Biochemist: What is the target, and where does the binder sit?

Structural biologist: It is Psb28, a photosystem II reaction center protein from Synechococcus sp. The binder, a nanobody, is modelled against a helix near the target's C-terminus and a neighboring strand.

Biochemist: These are the sequences, numbered sequentially along each chain rather than by an antibody scheme.

Target: MASIEFSPGIQEVPTQVRVLKSKTGNRGSAIFRFEDLKSDTQNILGMRMIDEEGELTTRNIRAKFLNGEFKALEVTYDMETEAEWDRFLRFMERFSAANQMGMA

Starting nanobody: EVQLLESGGGEVQPGGSLRLSCAASGSTSGTLSQSWYRQAPGKQREWVSTIGSSGSTYYAESVKGRFTISRDNAKNTLYLQMSSLRAEDTAVYYCARLDLDEDRNGLFILYWGQGTLVTVKP

The two are predicted to dock like this:
Amino acid sequence: MASIEFSPGIQEVPTQVRVLKSKTGNRGSAIFRFEDLKSDTQNILGMRMIDEEGELTTRNIRAKFLNGEFKALEVTYDMETEAEWDRFLRFMERFSAANQMGMA
Amino acid sequence: EVQLLESGGGEVQPGGSLRLSCAASGSTSGTLSQSWYRQAPGKQREWVSTIGSSGSTYYAESVKGRFTISRDNAKNTLYLQMSSLRAEDTAVYYCARLDLDEDRNGLFILYWGQGTLVTVKP
């Protein structure tokens, strides 16, 4: 039902998702780490989070290297409002339900 | 650790109503969302409804207008009021809770109940 894609039709599962939320406001970020990509990294323009309510997207993508070797893609999704948080959390819940192992 | 226990399932006629309950126990600080899912025989578990931390409610299109999600924070209980039930609503219903694990630096934890069976007789 819910999926994350860099390339259309190629589903990815992050190795880690971290959440940073301001205690005093609605600002926050989710930071995804992907260490085992199926997609070709040279043509990545953004990340799509897809569920039955539509798509959430971000272009805040950084490649991480160690000793010249690709190690991970880190993706940041920023949120400014409570509505954005609620929508993101519904996606993450559905994604976690679909994948069972990625979110504990 | 959070433990979830559903109740309220049973057999009903088409057009009937049921109210499901999900009692939570254990630490509930850091709860981000509370939801209902269902799984019909031979099908994958599907999302039904969510109530967010702010109290906003969201529904799958197939149940919109017929089901109402609510919660009682004092009793730490999540509810699903189901009305105008149809044969296709027959499933095991699960409650779910998405928490933020502050001990693990903000990782998500998804808790599940054991499920309660709803049968809508043809």

How do they meet?

Structural biologist: The nanobody's CDR1, CDR2 and framework cover the target helix from Glu82 to Ala97, while CDR3 touches both that helix and the strand around target Val19. Every structure here is predicted, and every outcome comes from comparing computed interfaces, not from measurement.

Biochemist: What does the first step, Leu110Phe in CDR3, do?

Structural biologist: It underperforms the start in silico. The leucine rests against target Ser96 and Ala97. With phenylalanine there is no reliable pose, so contacts cannot explain the loss. Leucine stays.

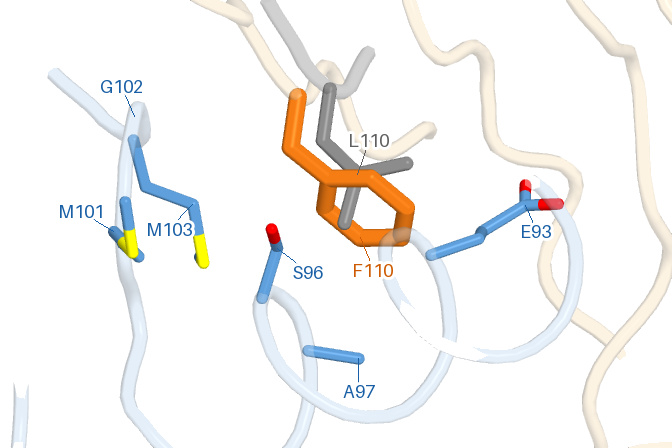
Leu110Phe near target Ser96, Ala97 and Met101, with the old side chain gray, the new one orange and target residues blue. Here and below, any dashes link polar atoms that lie close in one sampled model; the text counts only contacts that most of the models share.

Biochemist: What about Leu32Ile in CDR1 with Asn105Ser in CDR3?

Structural biologist: Computed binding goes down, and neither is kept. Binder Leu32 lies against target Leu89, while binder Asn105 only grazes target Arg18. The variant cannot be placed with confidence, and either change could be responsible.

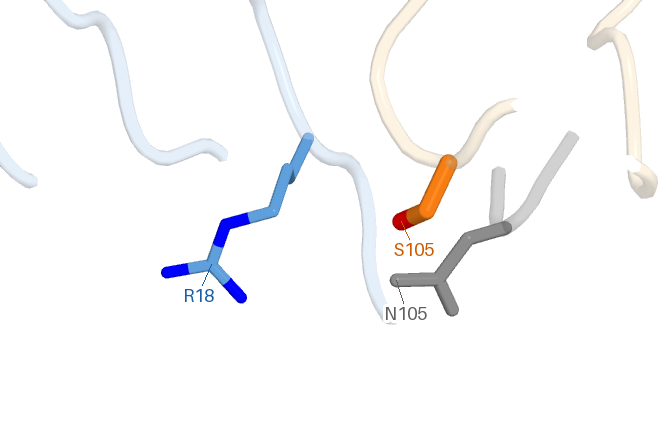
Asn105Ser beside target Arg18.

Biochemist: And Ser35Tyr in CDR1?

Structural biologist: Predicted affinity is far lower, so serine stays. Its small side chain hydrogen-bonds to target Glu93. The variant's placement is uncertain, but a bulky ring plausibly cannot fit where that short hydroxyl does.

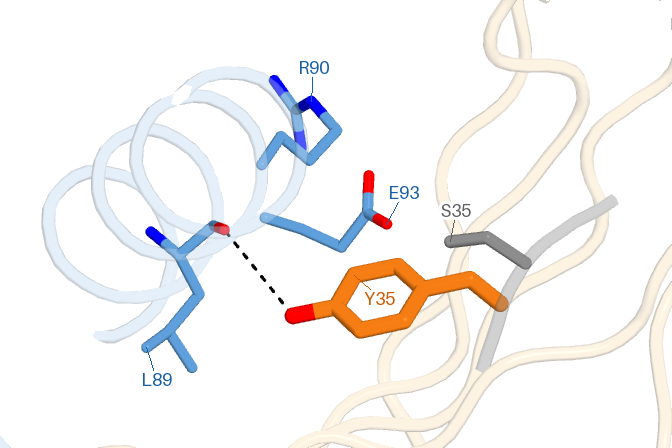
Ser35Tyr with target Leu89, Arg90 and Glu93.

Biochemist: How does Tyr58Gln in CDR2 fare alongside Asn105Tyr?

Structural biologist: The pair is inferior by the score and is dropped. Binder Tyr58 hydrogen-bonds to target Asp86 and lies against target Arg90, so it seems to have more to lose than the lightly engaged asparagine. Without a dependable pose or separate changes, that remains a guess.

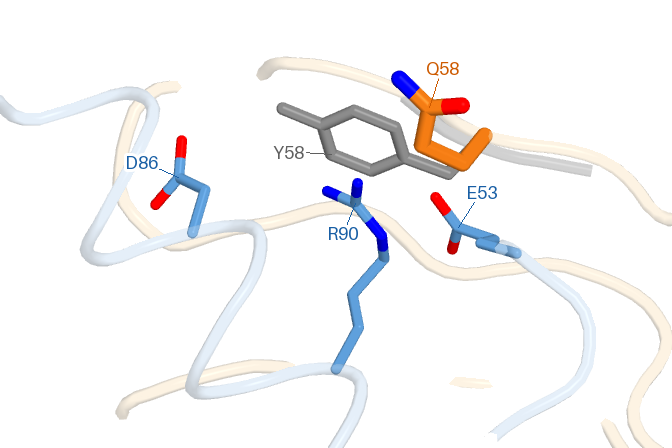
Tyr58Gln with target Glu53, Asp86 and Arg90.

Biochemist: What happens with Leu107Glu, Phe108Leu and Leu110Phe together in CDR3?

Structural biologist: They outperform the start in silico, and all three enter the best design so far. The pose shifts. Binder Glu107 settles against target Gln16, where leucine only brushed the strand. Binder Leu108 gives up the old ring's contacts with target Phe88 and Leu89, keeps target Val17, Val19 and Met92, and gains a backbone hydrogen bond to that Val17.

Binder Phe110 trades target Ala97 for Met92 and Met101 while keeping Ser96, and binder Leu98 now reaches target Leu89. Since Leu110Phe alone loses ground, its effect appears to depend on its neighbors. Perhaps the smaller residue at 108 lets the loop accommodate it.

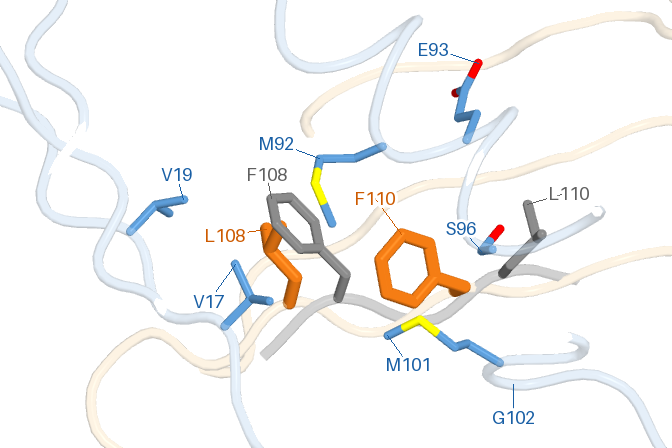
Phe108Leu and Leu110Phe with target Val17, Val19, Met92, Ser96 and Met101.

Biochemist: From there, what do Tyr58Phe and Phe110Tyr do?

Structural biologist: Computed binding drops sharply, and both are discarded. One removes the hydroxyl that can bond to target Asp86; the other adds a hydroxyl to a ring beside target Met92 and Met101. Either could be costly, and no trustworthy pose distinguishes them.

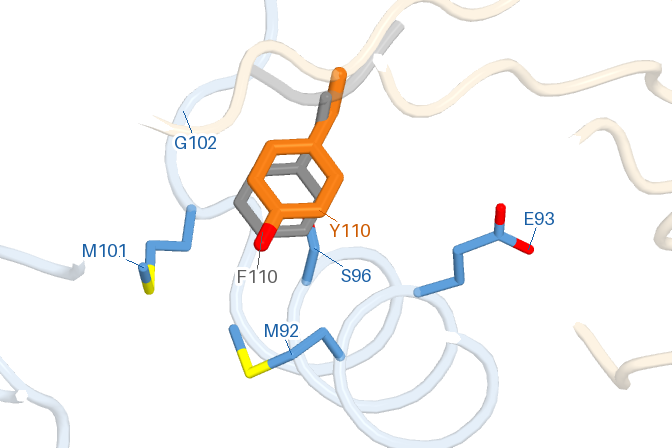
Phe110Tyr with target Met92, Ser96 and Met101.

Biochemist: And Phe110Trp by itself?

Structural biologist: It is far inferior by the score, so phenylalanine remains. The prediction settles on no clear arrangement. My inference is that the space among target Met92, Ser96 and Met101 accepts a phenyl ring but not the larger indole.

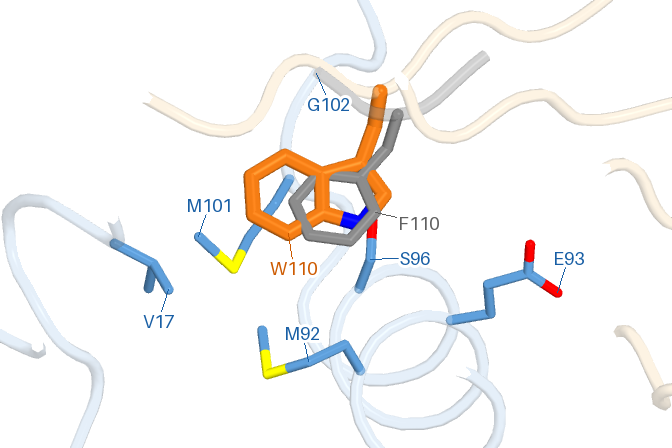
Phe110Trp with target Val17, Met92, Ser96 and Met101.

Biochemist: What about the reversal, Phe110Leu?

Structural biologist: Predicted affinity is lower. Leucine returns to target Ser96 and Ala97 and makes a backbone hydrogen bond with target Gly102, but loses target Met92 and Met101. This isolates position 110: in the remodelled loop phenylalanine is preferred and stays, probably because its ring reaches those methionines.

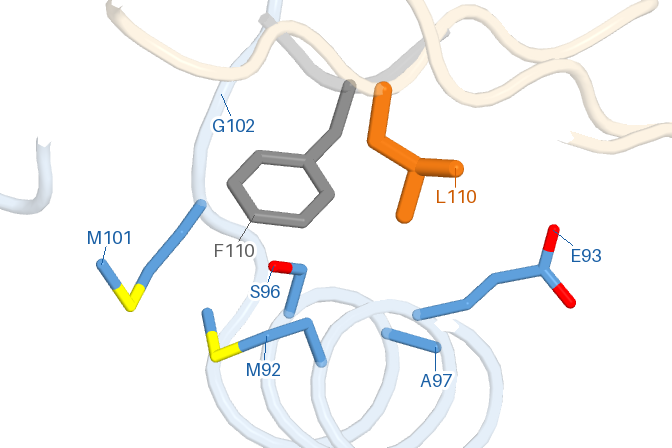
Phe110Leu with target Met92, Ser96, Ala97 and Met101.

Biochemist: What does Ser33Gln do in CDR1?

Structural biologist: Computed binding goes up, and the change is carried forward. Serine already hydrogen-bonds to target Glu93. Glutamine keeps that bond, lies against target Leu89 and bonds to its backbone too. The longer reach seems to outweigh hydrogen bonds lost elsewhere, from binder Ser56 to target Glu82 and from binder Trp112 to target Ser96.

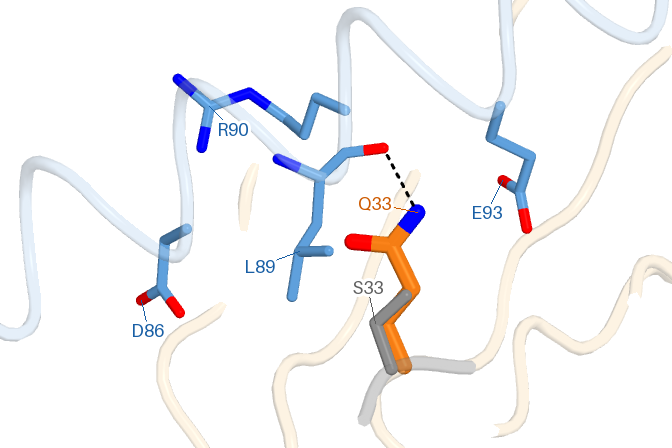
Ser33Gln with target Leu89, Arg90 and Glu93.

Biochemist: Suppose Gln33Leu comes with Thr50Val and Tyr58Met in CDR2?

Structural biologist: That set underperforms badly in silico and is dropped. Binder Leu33 still touches target Leu89 and Glu93, and binder Val50 and Met58 still touch target Arg90. But the hydrogen bonds from positions 33 and 58 are gone. Nonpolar contact seems a poor substitute along this charged helix, though no single change is isolated.

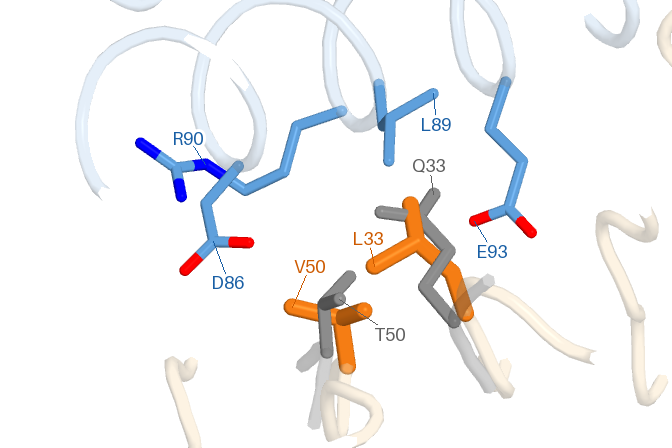
Gln33Leu and Thr50Val with target Leu89, Arg90 and Glu93.

Biochemist: How about Ile109Glu in CDR3?

Structural biologist: Predicted affinity is essentially unchanged, and isoleucine stays. Neither side chain keeps a consistent contact with the target, which may be why such different chemistry is tolerated.

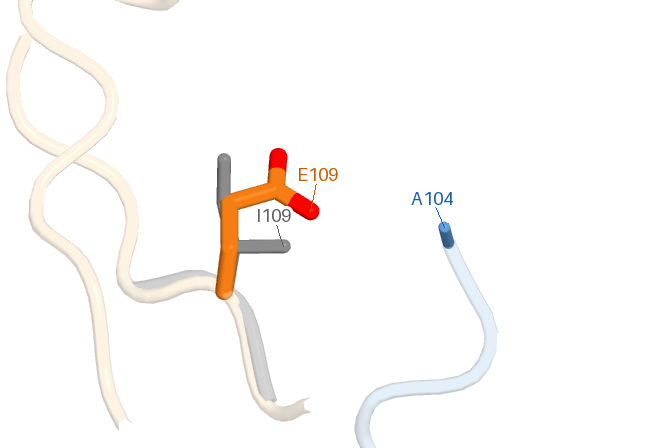
Ile109Glu with target Ala104.

Biochemist: What comes of Tyr58Leu, Glu107Gln and Tyr111Asp?

Structural biologist: Computed binding falls steeply, so none is kept. Binder Leu58 retains target Arg90 but loses target Asp86. Binder Gln107 touches target Gln16 without the hydrogen bond that glutamate makes in the best design so far. Binder Asp111 just skims target Gly102, where tyrosine had no stable partner. The lost bonds are plausible causes, but their shares are unknown.

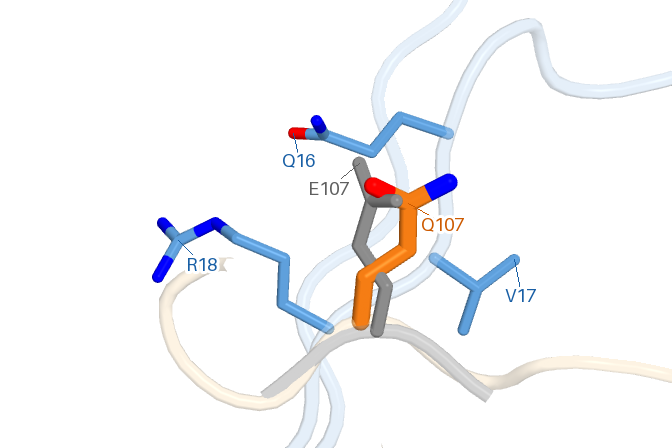
Glu107Gln with target Gln16, Val17 and Arg18.

Biochemist: And Ser54Thr in CDR2 with Asn105Gln and Phe110Arg?

Structural biologist: The combination is much inferior by the score and is set aside. Binder Thr54 preserves the bond to target Glu82, and binder Gln105 only brushes the strand. Binder Arg110 gains hydrogen bonds to target Ser96 and the Met101 backbone, but loses the ring's contacts with target Met92 and Glu93. I suspect that polar bonds cannot replace that packing, although the other changes may contribute.

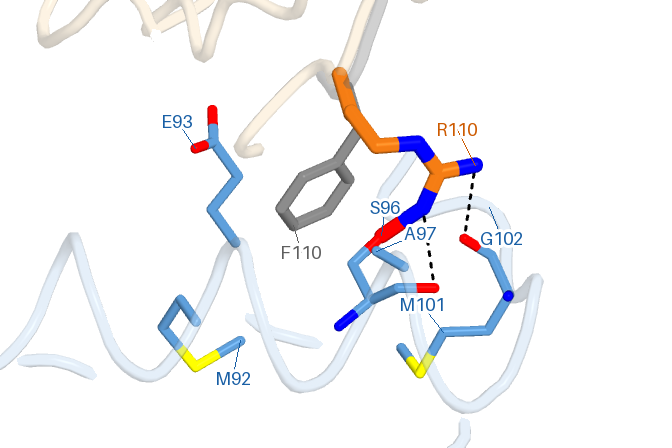
Phe110Arg with target Met92, Glu93, Ser96 and Met101.

Biochemist: What about Leu100Ile and Asn105Gly, both in CDR3?

Structural biologist: Predicted affinity is higher, and both join the best design so far. Isoleucine contacts target Val19 just as leucine does. Binder Gly105 makes a backbone hydrogen bond to target Arg18, which asparagine hardly reaches. Glycine's flexibility may let the loop turn closer, but the credit belongs to the pair.

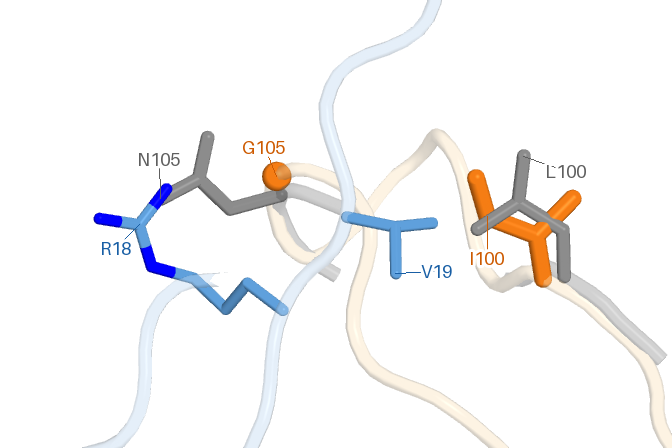
Asn105Gly and Leu100Ile with target Arg18 and Val19.

Biochemist: How do Ser35Trp, Ile100Asn and Phe110Asn fare?

Structural biologist: They underperform by a wide margin in silico and are rejected. No credible pose emerges, so I can only reason from the old contacts. A large ring replaces the serine bonded to target Glu93, and polar amides replace hydrophobic groups against target Val19 and Met92.

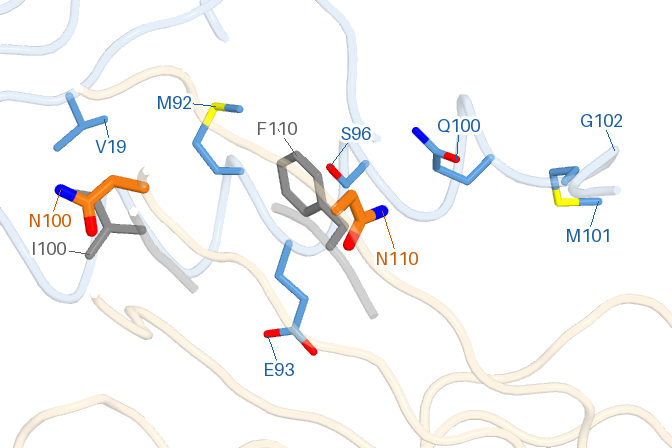
Phe110Asn and Ile100Asn with target Val19, Met92, Ser96 and Met101.

Biochemist: And Tyr58Arg with Leu108Asn?

Structural biologist: Computed binding goes far down, and neither is retained. The new geometry is unresolved. Arginine could in principle pair with target Asp86, but would also bring positive charge near target Arg90. Asparagine seems ill suited to the leucine's greasy patch of target Val17, Val19 and Met92.

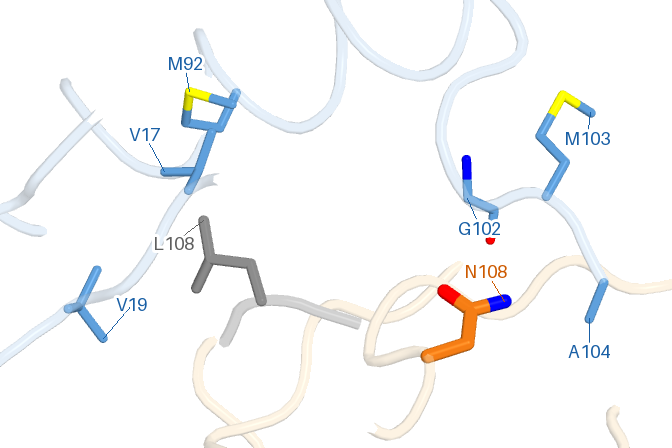
Leu108Asn laid onto the earlier design's pose, with target Val17, Val19 and Met92.

Biochemist: What does Ser35Val do together with Tyr58Met?

Structural biologist: Predicted affinity is much lower, so serine and tyrosine stay. There is no firm pose to inspect, but neither replacement has a hydroxyl to offer target Glu93 or Asp86, which may explain the loss.

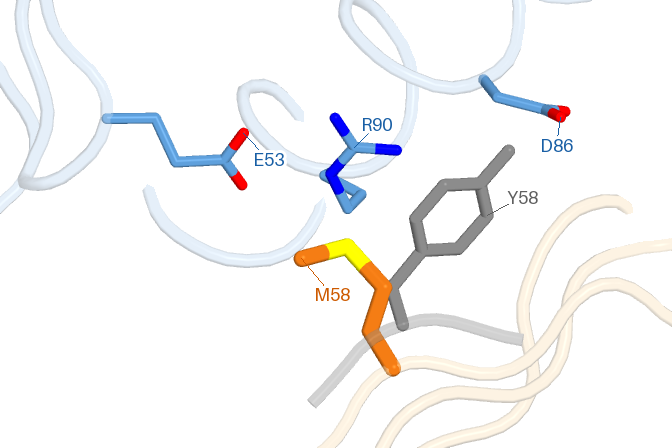
Tyr58Met with target Glu53, Asp86 and Arg90.

Biochemist: And Gly52Ser in CDR2?

Structural biologist: It is superior by the score and is kept. Glycine has no lasting target contact, and serine only grazes target Asp86, so the contacts do not really explain the gain.

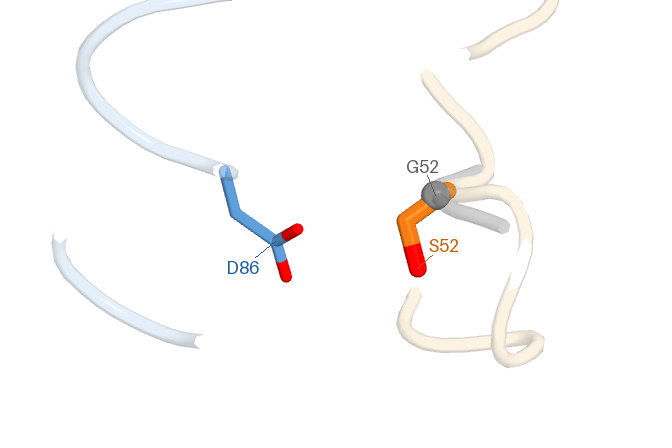
Gly52Ser beside target Asp86.

Biochemist: Which design comes out best overall?

Structural biologist: The one carrying Ser33Gln, Gly52Ser, Leu100Ile, Asn105Gly, Leu107Glu, Phe108Leu and Leu110Phe. It far outperforms the start in silico, and its interface is confidently predicted.

Final nanobody: EVQLLESGGGEVQPGGSLRLSCAASGSTSGTLQQSWYRQAPGKQREWVSTISSSGSTYYAESVKGRFTISRDNAKNTLYLQMSSLRAEDTAVYYCARLDIDEDRGGELIFYWGQGTLVTVKP

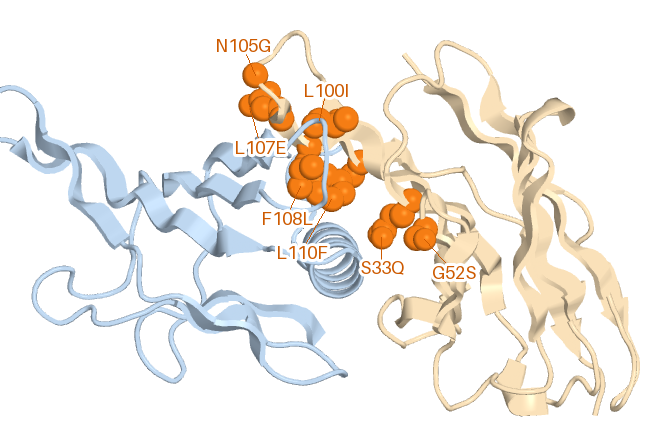
The whole final complex, with the target pale blue, the binder pale orange and side chains that differ from the start as orange spheres.

Biochemist: So what does this target want from a binder?

Structural biologist: Along the helix, the predictions favor hydrogen-bond donors facing the target's acidic residues: binder Gln33, Ser35 and Tyr37 at target Glu93, binder Tyr58 at target Asp86, and binder Ser54 at target Glu82. Around them, binder Leu32 and Leu98 cover target Leu89, and binder Trp47 lies along target Arg90 and Arg94.

At the strand, they favor backbone pairing, from binder Gly106 and Leu108 to target Val19 and Val17, with aliphatic side chains at binder 100 and 108 and binder Glu107 bonding to target Gln16. With that loop in place, binder 110 does best as phenylalanine, against target Met92, Ser96 and Met101.

They disfavor bulk at binder 35 and tryptophan at 110. Replacing binder Tyr58, or putting polar side chains at 100, 108 or 110, also looks unfavorable, although that evidence comes only from combined changes.